The target is a gas vesicle protein from Streptomyces, possibly a single domain of it.

Target sequence: MPDVRGVDGAPLRLVTQGSLAAVTASLPADEFGAGGLEEWLKDLDQLERLARSHNEVVDALHARTTVLPMRLATVYLDDARLSRVLRERAEGFGQLLDRLDGQVEMGVKVYATPAARTPAATSARGAEPQDTAEGESPGRAYLRRRQAHRRHSRDVHRTAGEVAARLPRTAAPLVRARAVHRPQQGELAPRIGENVANEAYLVARSDVMGFRGTLEGMADGAPGVHVEVTGPWAPYSFADGTSADGGATQGAPDD

Starting minibinder sequence: MEEELNWADLQELLKRGELGKKEWKILQKQVLKQIKENSDDDDDKKPISLAIIVNKKKIIIIK

A model of the two together, with the target as the first chain:
């Protein structure tokens, strides 16, 4: 067993059934009170501890073997219920594990980060206030510079979209599966720029370096466009029924 | 809800230390919804196992 622990330090246990096993840790039910697990998880600190603990255990196991990481709060009443699920779902779980064997998840994000000014317009220190065309008023020069910034921004975003559209084609010879997620926008937006693509790929461990090099190079020669490759991760995007064979997870399932 | 935090994004944000109260609240809504959808029997009265599955040949992780 790995040297990681469940919530509140609970020891990890095995529940076995046939060729499958579940690594489990009991939740501290005596702390739930009358409101049960739902009330216990209304405390954001408890939720954070649960999420971090789950992720740490999955990562530790994934470093050693093939794992099927489940969604947070997939819980079972007792070991007998868990054992029954393993038995009833044995063929499906076996197929998922076979698909994940030797694989890691790689994240790929495409960002548009336009410059605050066009590089040609800012190449000299005094050019900004004196970058006025002959006979042009200062107010007209300001409007011209503002329009140039907007054109640059649109060009960067268009190019980022073109790079993103090439992702599946470029990745196809290197990957076993693809999952598309919603771009990180709104409250989840990253600081580095506008995220225009957020995708996950199932990649053989031996291909990680080649995958990373190929995908990171897709934006070479495209100023303001960045491709970020993350991982290797446990294959969360490929672990549930919505991401099984050929049914890659789409970005935003309905509520 | 319109905003959802998938595990791929969550694990990236965890590694970068970029999770704040807003992200945790989004995850909380998701988790509570999943628990409510899965609570149709007497299971709510018993200890609930956060399961991570290990097999020497094949491994299933159950949270």
């Amino acid at each position: 067993m790995p040297d990681v622990r469940g919530v509140d330090g609970a020891p990890l246990r095995l529940v076995t059934q046939g060729s499958l096993a579940a690594v489990t840790a009991s939740l501290p039910a005596d702390e739930f009170g009358a409101g049960g697990l739902e009330e216990w998880l209304k405390d954001l600190d408890q939720l954070e501890r649960l999420a971090r603990s789950h992720n740490e255990v999955v990562d530790a196991l994934h470093a050693r073997t093939t794992v099927l990481p489940m969604r947070l709060a997939t819980v079972y009443l007792d070991d007998a219920r868990l054992s029954r699920v393993l038995r009833e779902r044995a063929e499906g779980f076996g197929q998922l594990l076979d698909r994940l064997d030797g694989q890691v998840e790689m994240g790929v994000k495409v960002y548009a980060t336009p410059a605050a000014r066009t590089p040609a317009a800012t190449s000299a220190r005094g050019a900004e206030p004196q970058d006025t065309a002959e006979g042009e008023s200062p107010g007209r020069a300001y409007l011209r510079r503002r329009q140039a910034h907007r054109r640059h921004s649109r060009d960067v975003h268009r190019t980022a979209g073109e790079v993103a559209a090439r992702l599946p084609r470029t990745a196809a010879p290197l990957v076993r599966a693809r999952a598309v997620h919603r771009p990180q926008q709104g409250e989840l937006a990253p600081r580095i720029g506008e995220n225009v693509a957020n995708e996950a790929y199932l990649v053989a461990r031996s291909d990680v370096m080649g995958f990373r090099g190929t995908l990171e190079g897709m934006a070479d020669g495209a100023p303001g466009v960045h491709v970020e490759v993350t991982g290797p991760w446990a294959p969360y995007s490929f672990a549930d029924g919505t991401s099984a064979d050929g049914g890659a997870t789409q970005g935003a399932p309905d509520d | 809800m319109e905003e959802e935090l998938n595990w791929a994004d969550l694990q990236e944000l965890l590694k970068r230390g970029e999770l704040g109260k807003k992200e945790w609240k989004i995850l909380q809504k998701q988790v509570l919804k999943q628990i409510k959808e899965n609570s149709d029997d007497d299971d709510d009265k018993k200890p609930i196992s956060l399961a991570i599955i290990v097999n020497k040949k094949k491994i299933i992780i159950i949270k």

All structures and outcomes here are computed predictions, untested by experiment.

The first trial puts histidine in place of the binder's Leu27 and comes out behind the starting design in the prediction. Leucine, in the second helix, rests against target Leu47 and Leu72. Histidine reaches only Leu47, and binder Val31 also loses Leu72. A polar ring probably suits this greasy patch poorly. The starting design remains the running best.

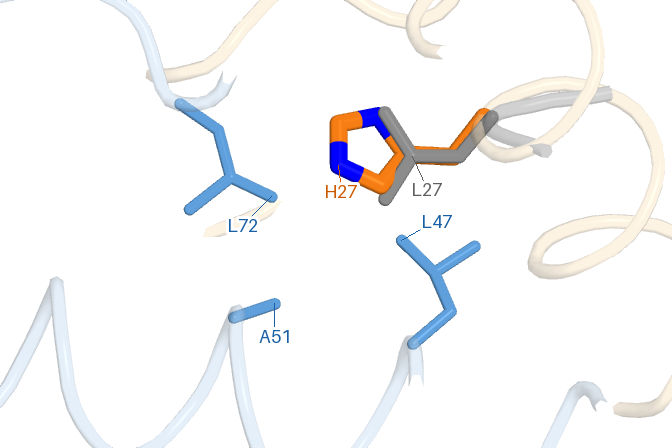
Histidine (orange) in place of binder Leu27 (gray), with target Leu47, Ala51 and Leu72 in blue. Each close-up shows one of several predicted models, with close polar atoms joined by dashes; the discussion ignores those that don't recur across predictions.

Arginine in place of Ala8, proline in place of Lys33 and valine in place of Ile61 are together predicted to be tolerated. In the first helix, where alanine only grazes the target, arginine forms a salt bridge with target Glu105 but also approaches the positive target Lys109. The other swapped positions make little contact. Binder Trp7 and Val31 lose contacts, perhaps offsetting the bridge, and the swaps are not kept.

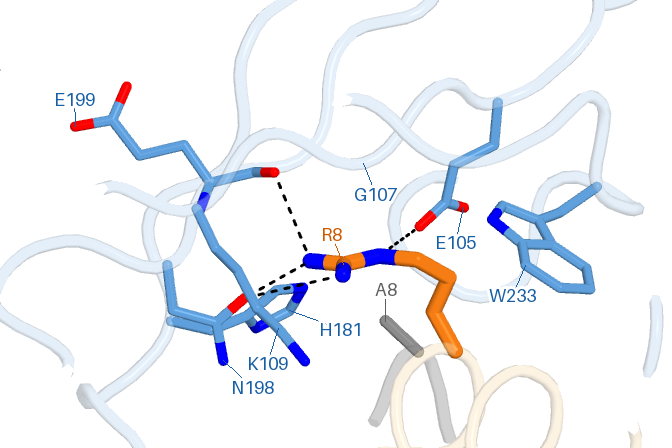
Arginine in place of binder Ala8, with target Glu105, Lys109, Asn198 and Trp233.

Tyrosine in place of Ile35 leaves the prediction about level. This second-helix position still lies against target Leu37 and Glu38, and trades target Ala73 for Val75. There seems to be room for an aromatic ring but no reward for it, so isoleucine stays.

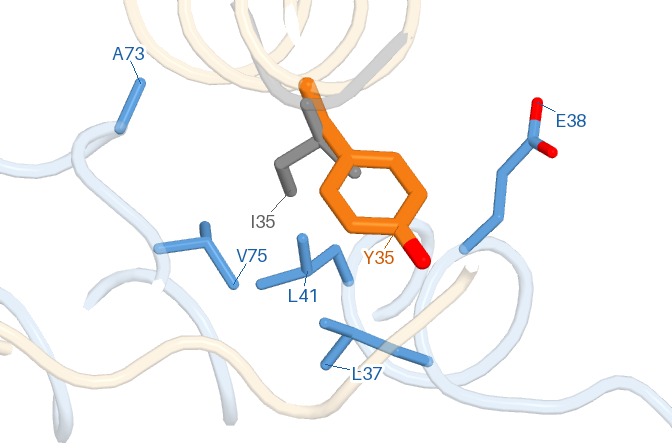
Tyrosine in place of binder Ile35, with target Leu37, Glu38, Ala73 and Val75.

The next trial combines tyrosine in place of Lys15, aspartate in place of Gln28, phenylalanine in place of Asp43 and arginine in place of Lys58, with no clear predicted change. Position 15 loses its salt bridge to target Asp59, and position 28 its hydrogen bonds to the target backbone at Lys42 and Leu41. In possible compensation, the loop residues Phe43 and Arg58 find target Leu37 and Asp101, respectively. None is carried forward.

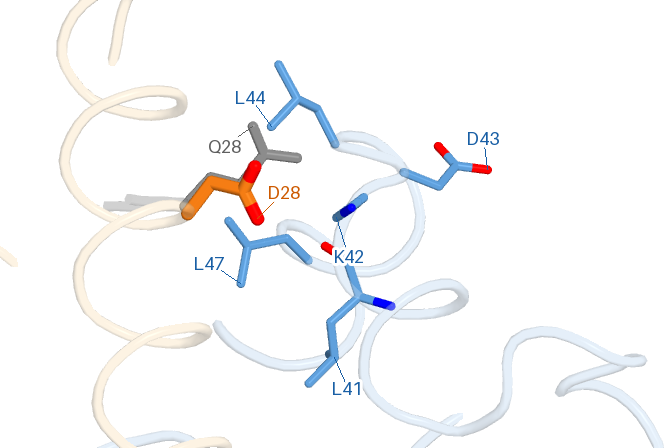
Aspartate in place of binder Gln28, with target Leu41, Lys42, Leu44 and Leu47.

Phenylalanine in place of Leu5, glutamine in place of Leu27, glycine in place of Gln28 and glutamate in place of Ala51 bring a large predicted loss and are dropped. The binder cannot be placed reliably, so its new contacts are unknown. Glycine may weaken the second helix, and positions 27 and 51 turn polar where they had faced target leucines, but no single swap can be blamed.

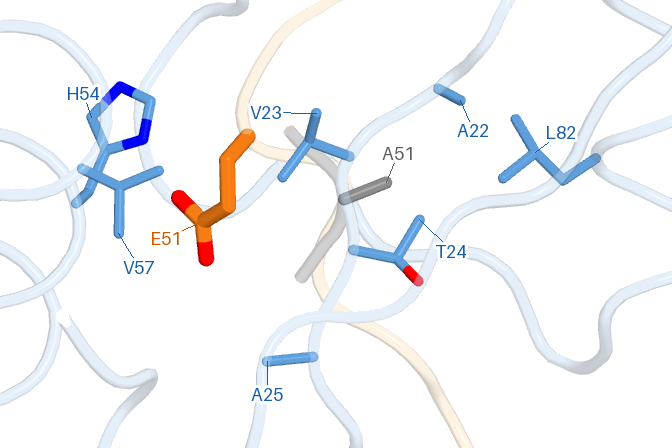
Glutamate in place of binder Ala51, with target Ala22, Val23, Thr24 and Leu82.

With glutamine in place of Glu4, isoleucine in place of Leu5, tyrosine in place of Ile35 and methionine in place of Ile52, the prediction is much the same. On the binder's strand, Met52 keeps the backbone hydrogen bond to target Val23 and still touches target Val57, a plausible exchange of one hydrophobic side chain for another. Ile5 picks up target Leu188. The running best is unchanged.

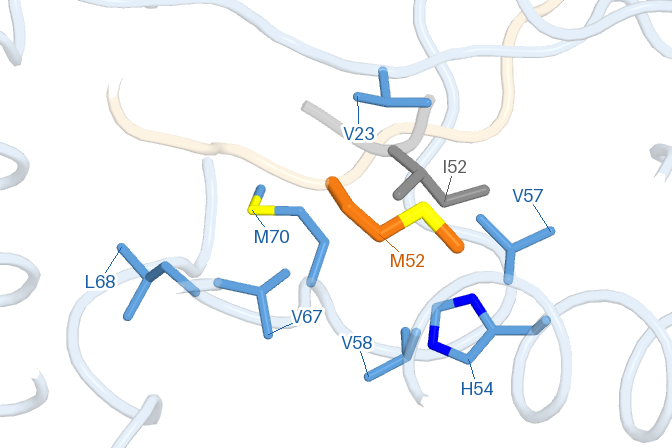
Methionine in place of binder Ile52, with target Val23, His54, Val57 and Val58.

Leucine in place of both Glu2 and Lys21, isoleucine in place of Lys33 and arginine in place of Ile35 are predicted to be damaging as a set. Position 2 loses a backbone hydrogen bond to target Arg182, and position 21 nearly leaves target Leu44. Arg35 retains target Leu37 but not Glu38 or Ala73, while position 33 still has no lasting contact. These losses may add up, and the set is discarded.

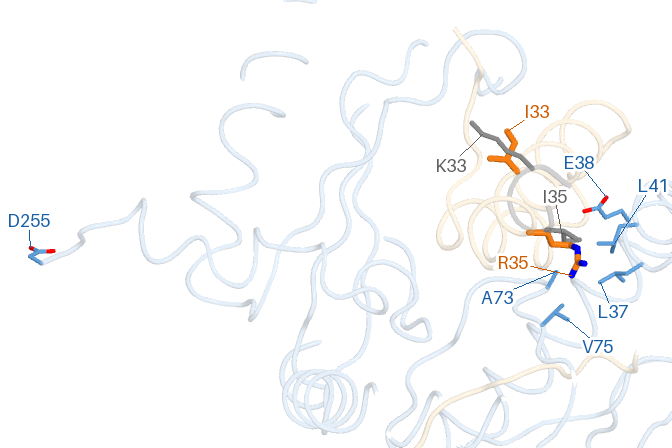
Arginine in place of binder Ile35 and isoleucine in place of binder Lys33, with target Leu37, Glu38 and Ala73.

Asparagine in place of Glu2, serine in place of Ala8, alanine in place of Asp41 and glutamate in place of Lys46 come out even in the prediction. Ser8 gains a hydrogen bond to target Glu105, but position 41 gives up its salt bridge to target Arg81, and Glu46 sits near the similarly charged target Asp78. The effects may cancel or simply be small. The running best stands.

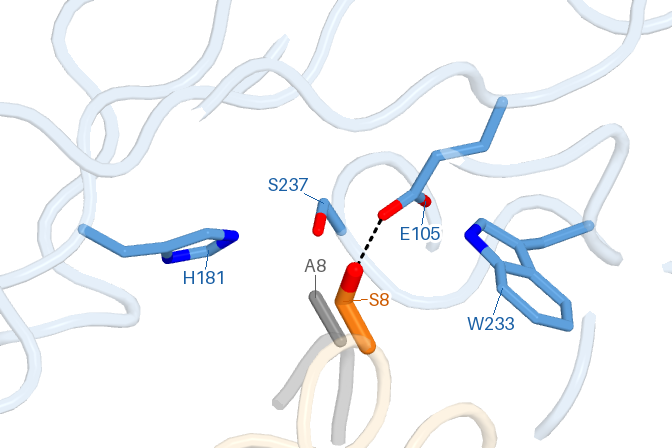
Serine in place of binder Ala8, with target Glu105, His181, Trp233 and Ser237.

Valine in place of Ala51 is a predicted gain. Alanine at this strand position touches target Leu82, whereas valine nestles against target Met70 and Tyr76 and pairs its backbone with that of Met70. Valine's branched side chain favors strand geometry and offers more nonpolar surface, which probably helps seat the strand. This design becomes the running best.

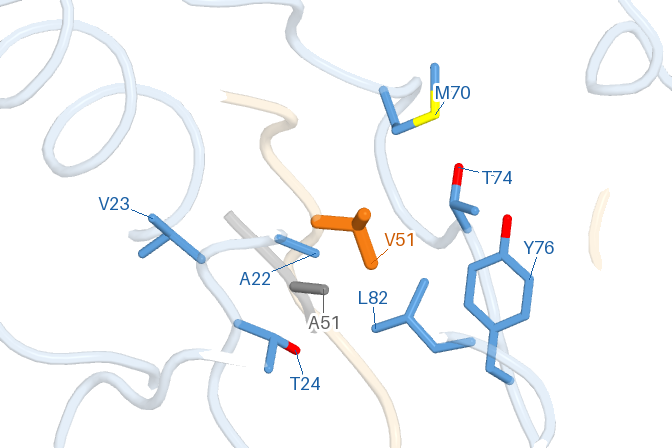
Valine in place of binder Ala51, with target Met70, Tyr76 and Leu82.

Glutamate in place of Trp7, lysine in place of Trp24 and alanine in place of Ile53 come out ahead in the prediction, and all are carried forward. Lys24, in the second helix, trades some nonpolar contact for salt bridges with target Asp45 and Glu48. Glu7 stays against target Tyr236 but leaves target His54 and Leu72. Ala53 sheds isoleucine's hydrophobic contacts, and its backbone partner changes from target Leu68 to Val23 as the binder repositions. Better charge matching or a better-seated strand could be responsible, but the trial cannot separate them.

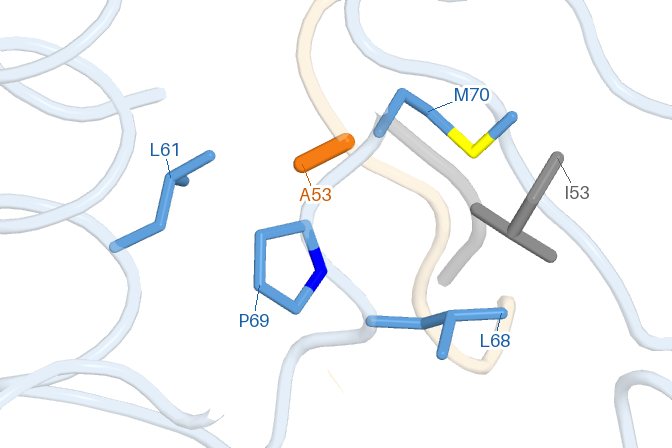
Alanine in place of binder Ile53, the old binder overlaid on the new pose, with target Leu61, Leu68, Pro69 and Met70.

Arginine in place of Gln11 is predicted to be tolerated, without benefit. Both side chains reach from the first helix to target Trp233 and Tyr236. Arginine exchanges a hydrogen bond to target Asn55 for one to the backbone of target Ala234 and a salt bridge with target Glu105. The trade appears even, and glutamine stays.

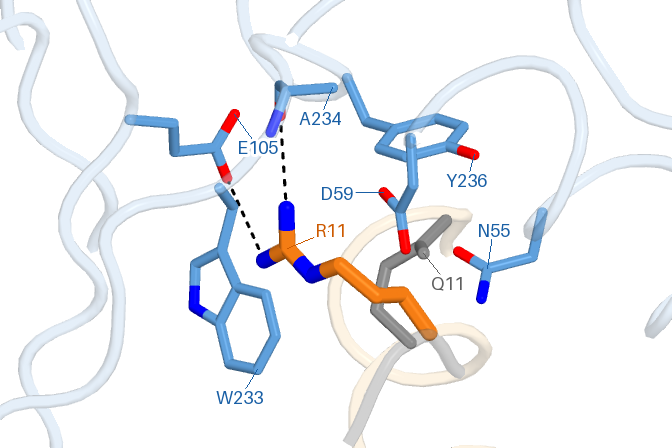
Arginine in place of binder Gln11, with target Asn55, Glu105, Trp233 and Tyr236.

Asparagine in place of Leu19 falls far behind in the prediction. In the loop between the helices, leucine leans on target Glu48 and hydrogen-bonds to it through the backbone. Asparagine still bonds to Glu48 but loses the packing, while binder Gly17 and Leu27 let go of target Arg52 and Leu72, respectively. Leucine may hold the loop and adjoining helix in position, and it is retained.

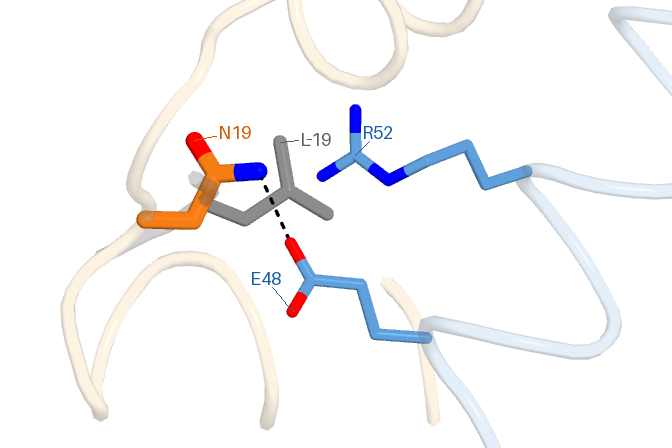
Asparagine in place of binder Leu19, with target Glu48 and Arg52.

Glutamine in place of Met1 makes no real difference to the prediction. Methionine touches target Arg182 and glutamine finds no stable partner, suggesting that this terminal contact matters little. The swap is not adopted.

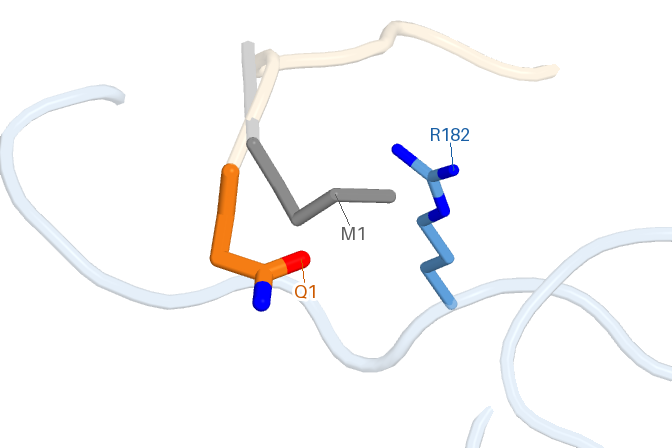
Glutamine in place of binder Met1, with target Arg182.

Leucine in place of Asp9 is predicted to be neutral. Aspartate, in the first helix, forms a salt bridge with target Lys109 and hydrogen bonds with target Gln184 and Asn198, while leucine merely rests on Gln184. The contacts do not explain why this costs so little. The running best keeps aspartate.

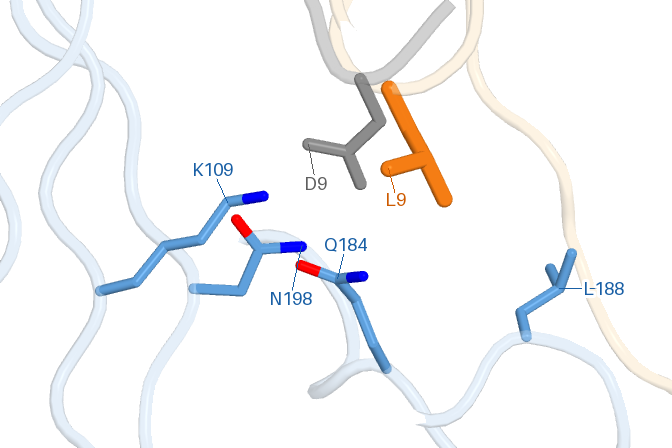
Leucine in place of binder Asp9, with target Lys109, Gln184 and Asn198.

Tyrosine in place of Ala8 roughly ties with the running best in the prediction. Unlike alanine, the ring reaches target Gly107, His181 and Asn198, with hydrogen bonds to Asn198 and the backbone of target Glu199. Filling this space is apparently not enough to help, and the swap is set aside.

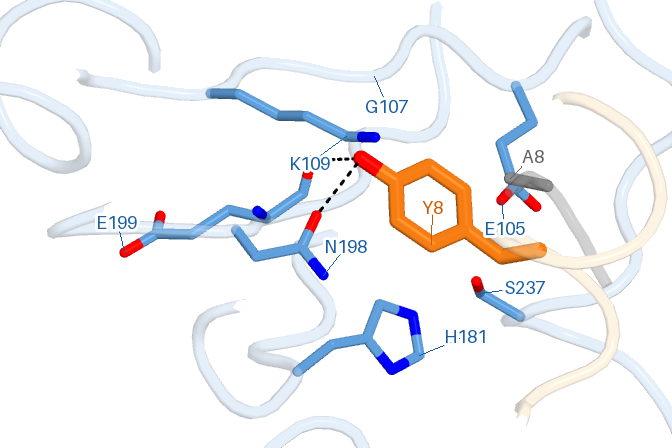
Tyrosine in place of binder Ala8, with target Gly107, His181, Asn198 and Glu199.

Lysine in place of Ala8, tyrosine in place of Lys45, methionine in place of Leu50 and isoleucine in place of Val54 are predicted to be advantageous, and all enter the running best. On the strand, Ile54 keeps target Leu68, Met70 and Leu86 and adds target Ala22 and Phe93, while Met50 extends to the target's own Leu50. Tyr45 pairs its backbone with target Leu37. Lys8 hydrogen-bonds to target Asn198, though near the positive target Lys109. Fuller hydrophobic packing is a plausible cause, but no swap is tested alone.

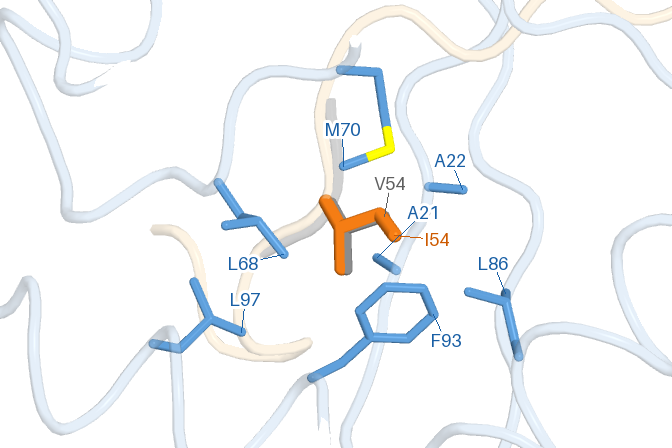
Isoleucine in place of binder Val54, with target Ala22, Leu68, Met70, Leu86 and Phe93.

Isoleucine in place of Ser49 produces a large predicted loss. Serine, at the start of the strand, pairs its backbone with target Tyr76 and hydrogen-bonds to both the backbone and side chain of target Asp79. Isoleucine touches target Thr24 and Tyr76 but makes none of those bonds, and the preceding binder loop loses contacts too. The site seems to need a small polar residue, and serine stays.

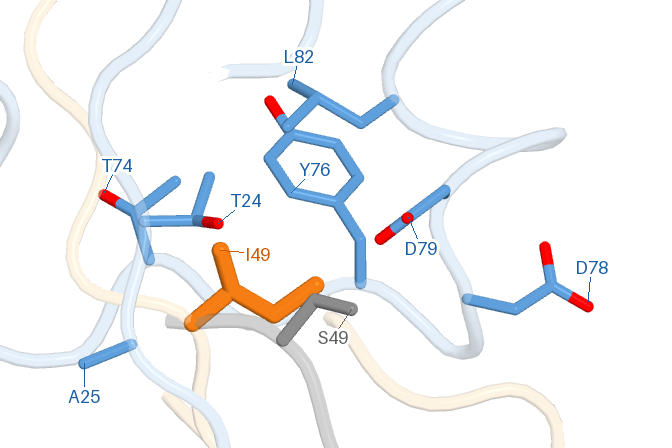
Isoleucine in place of binder Ser49, with target Thr24, Tyr76 and Asp79.

The best design overall comes out far ahead of the start in the prediction. It carries Glu7, Lys8, Lys24, Tyr45, Met50, Val51, Ala53 and Ile54, and its interface is modelled with confidence.

Final sequence: MEEELNEKDLQELLKRGELGKKEKKILQKQVLKQIKENSDDDDDYKPISMVIAINKKKIIIIK

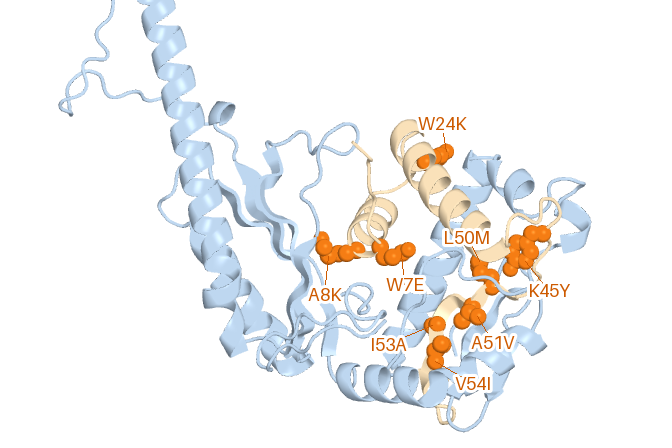
The final complex, with the target pale blue, the binder pale orange and side chains that differ from the start as orange spheres.

The predictions favor a binder strand that pairs with the target's backbone and fills the hydrophobic surface alongside it. That means a small hydrogen-bonding serine at binder position 49, valine rather than alanine at 51, and sizeable nonpolar side chains at 50, 52 and 54. In the helical part, they favor leucine at 19 against target Glu48 and at 27 against target Leu47 and Leu72. Lysine at 24 complements target Asp45 and Glu48, although its support comes from a combined trial, and position 35 accepts isoleucine or tyrosine. Extra contacts from positions 8 and 11 bring no predicted gain alone. The predictions argue against polar replacements for Leu19 or Leu27, a bulky hydrophobic residue at 49 and, less certainly, a charge at 35 or 51.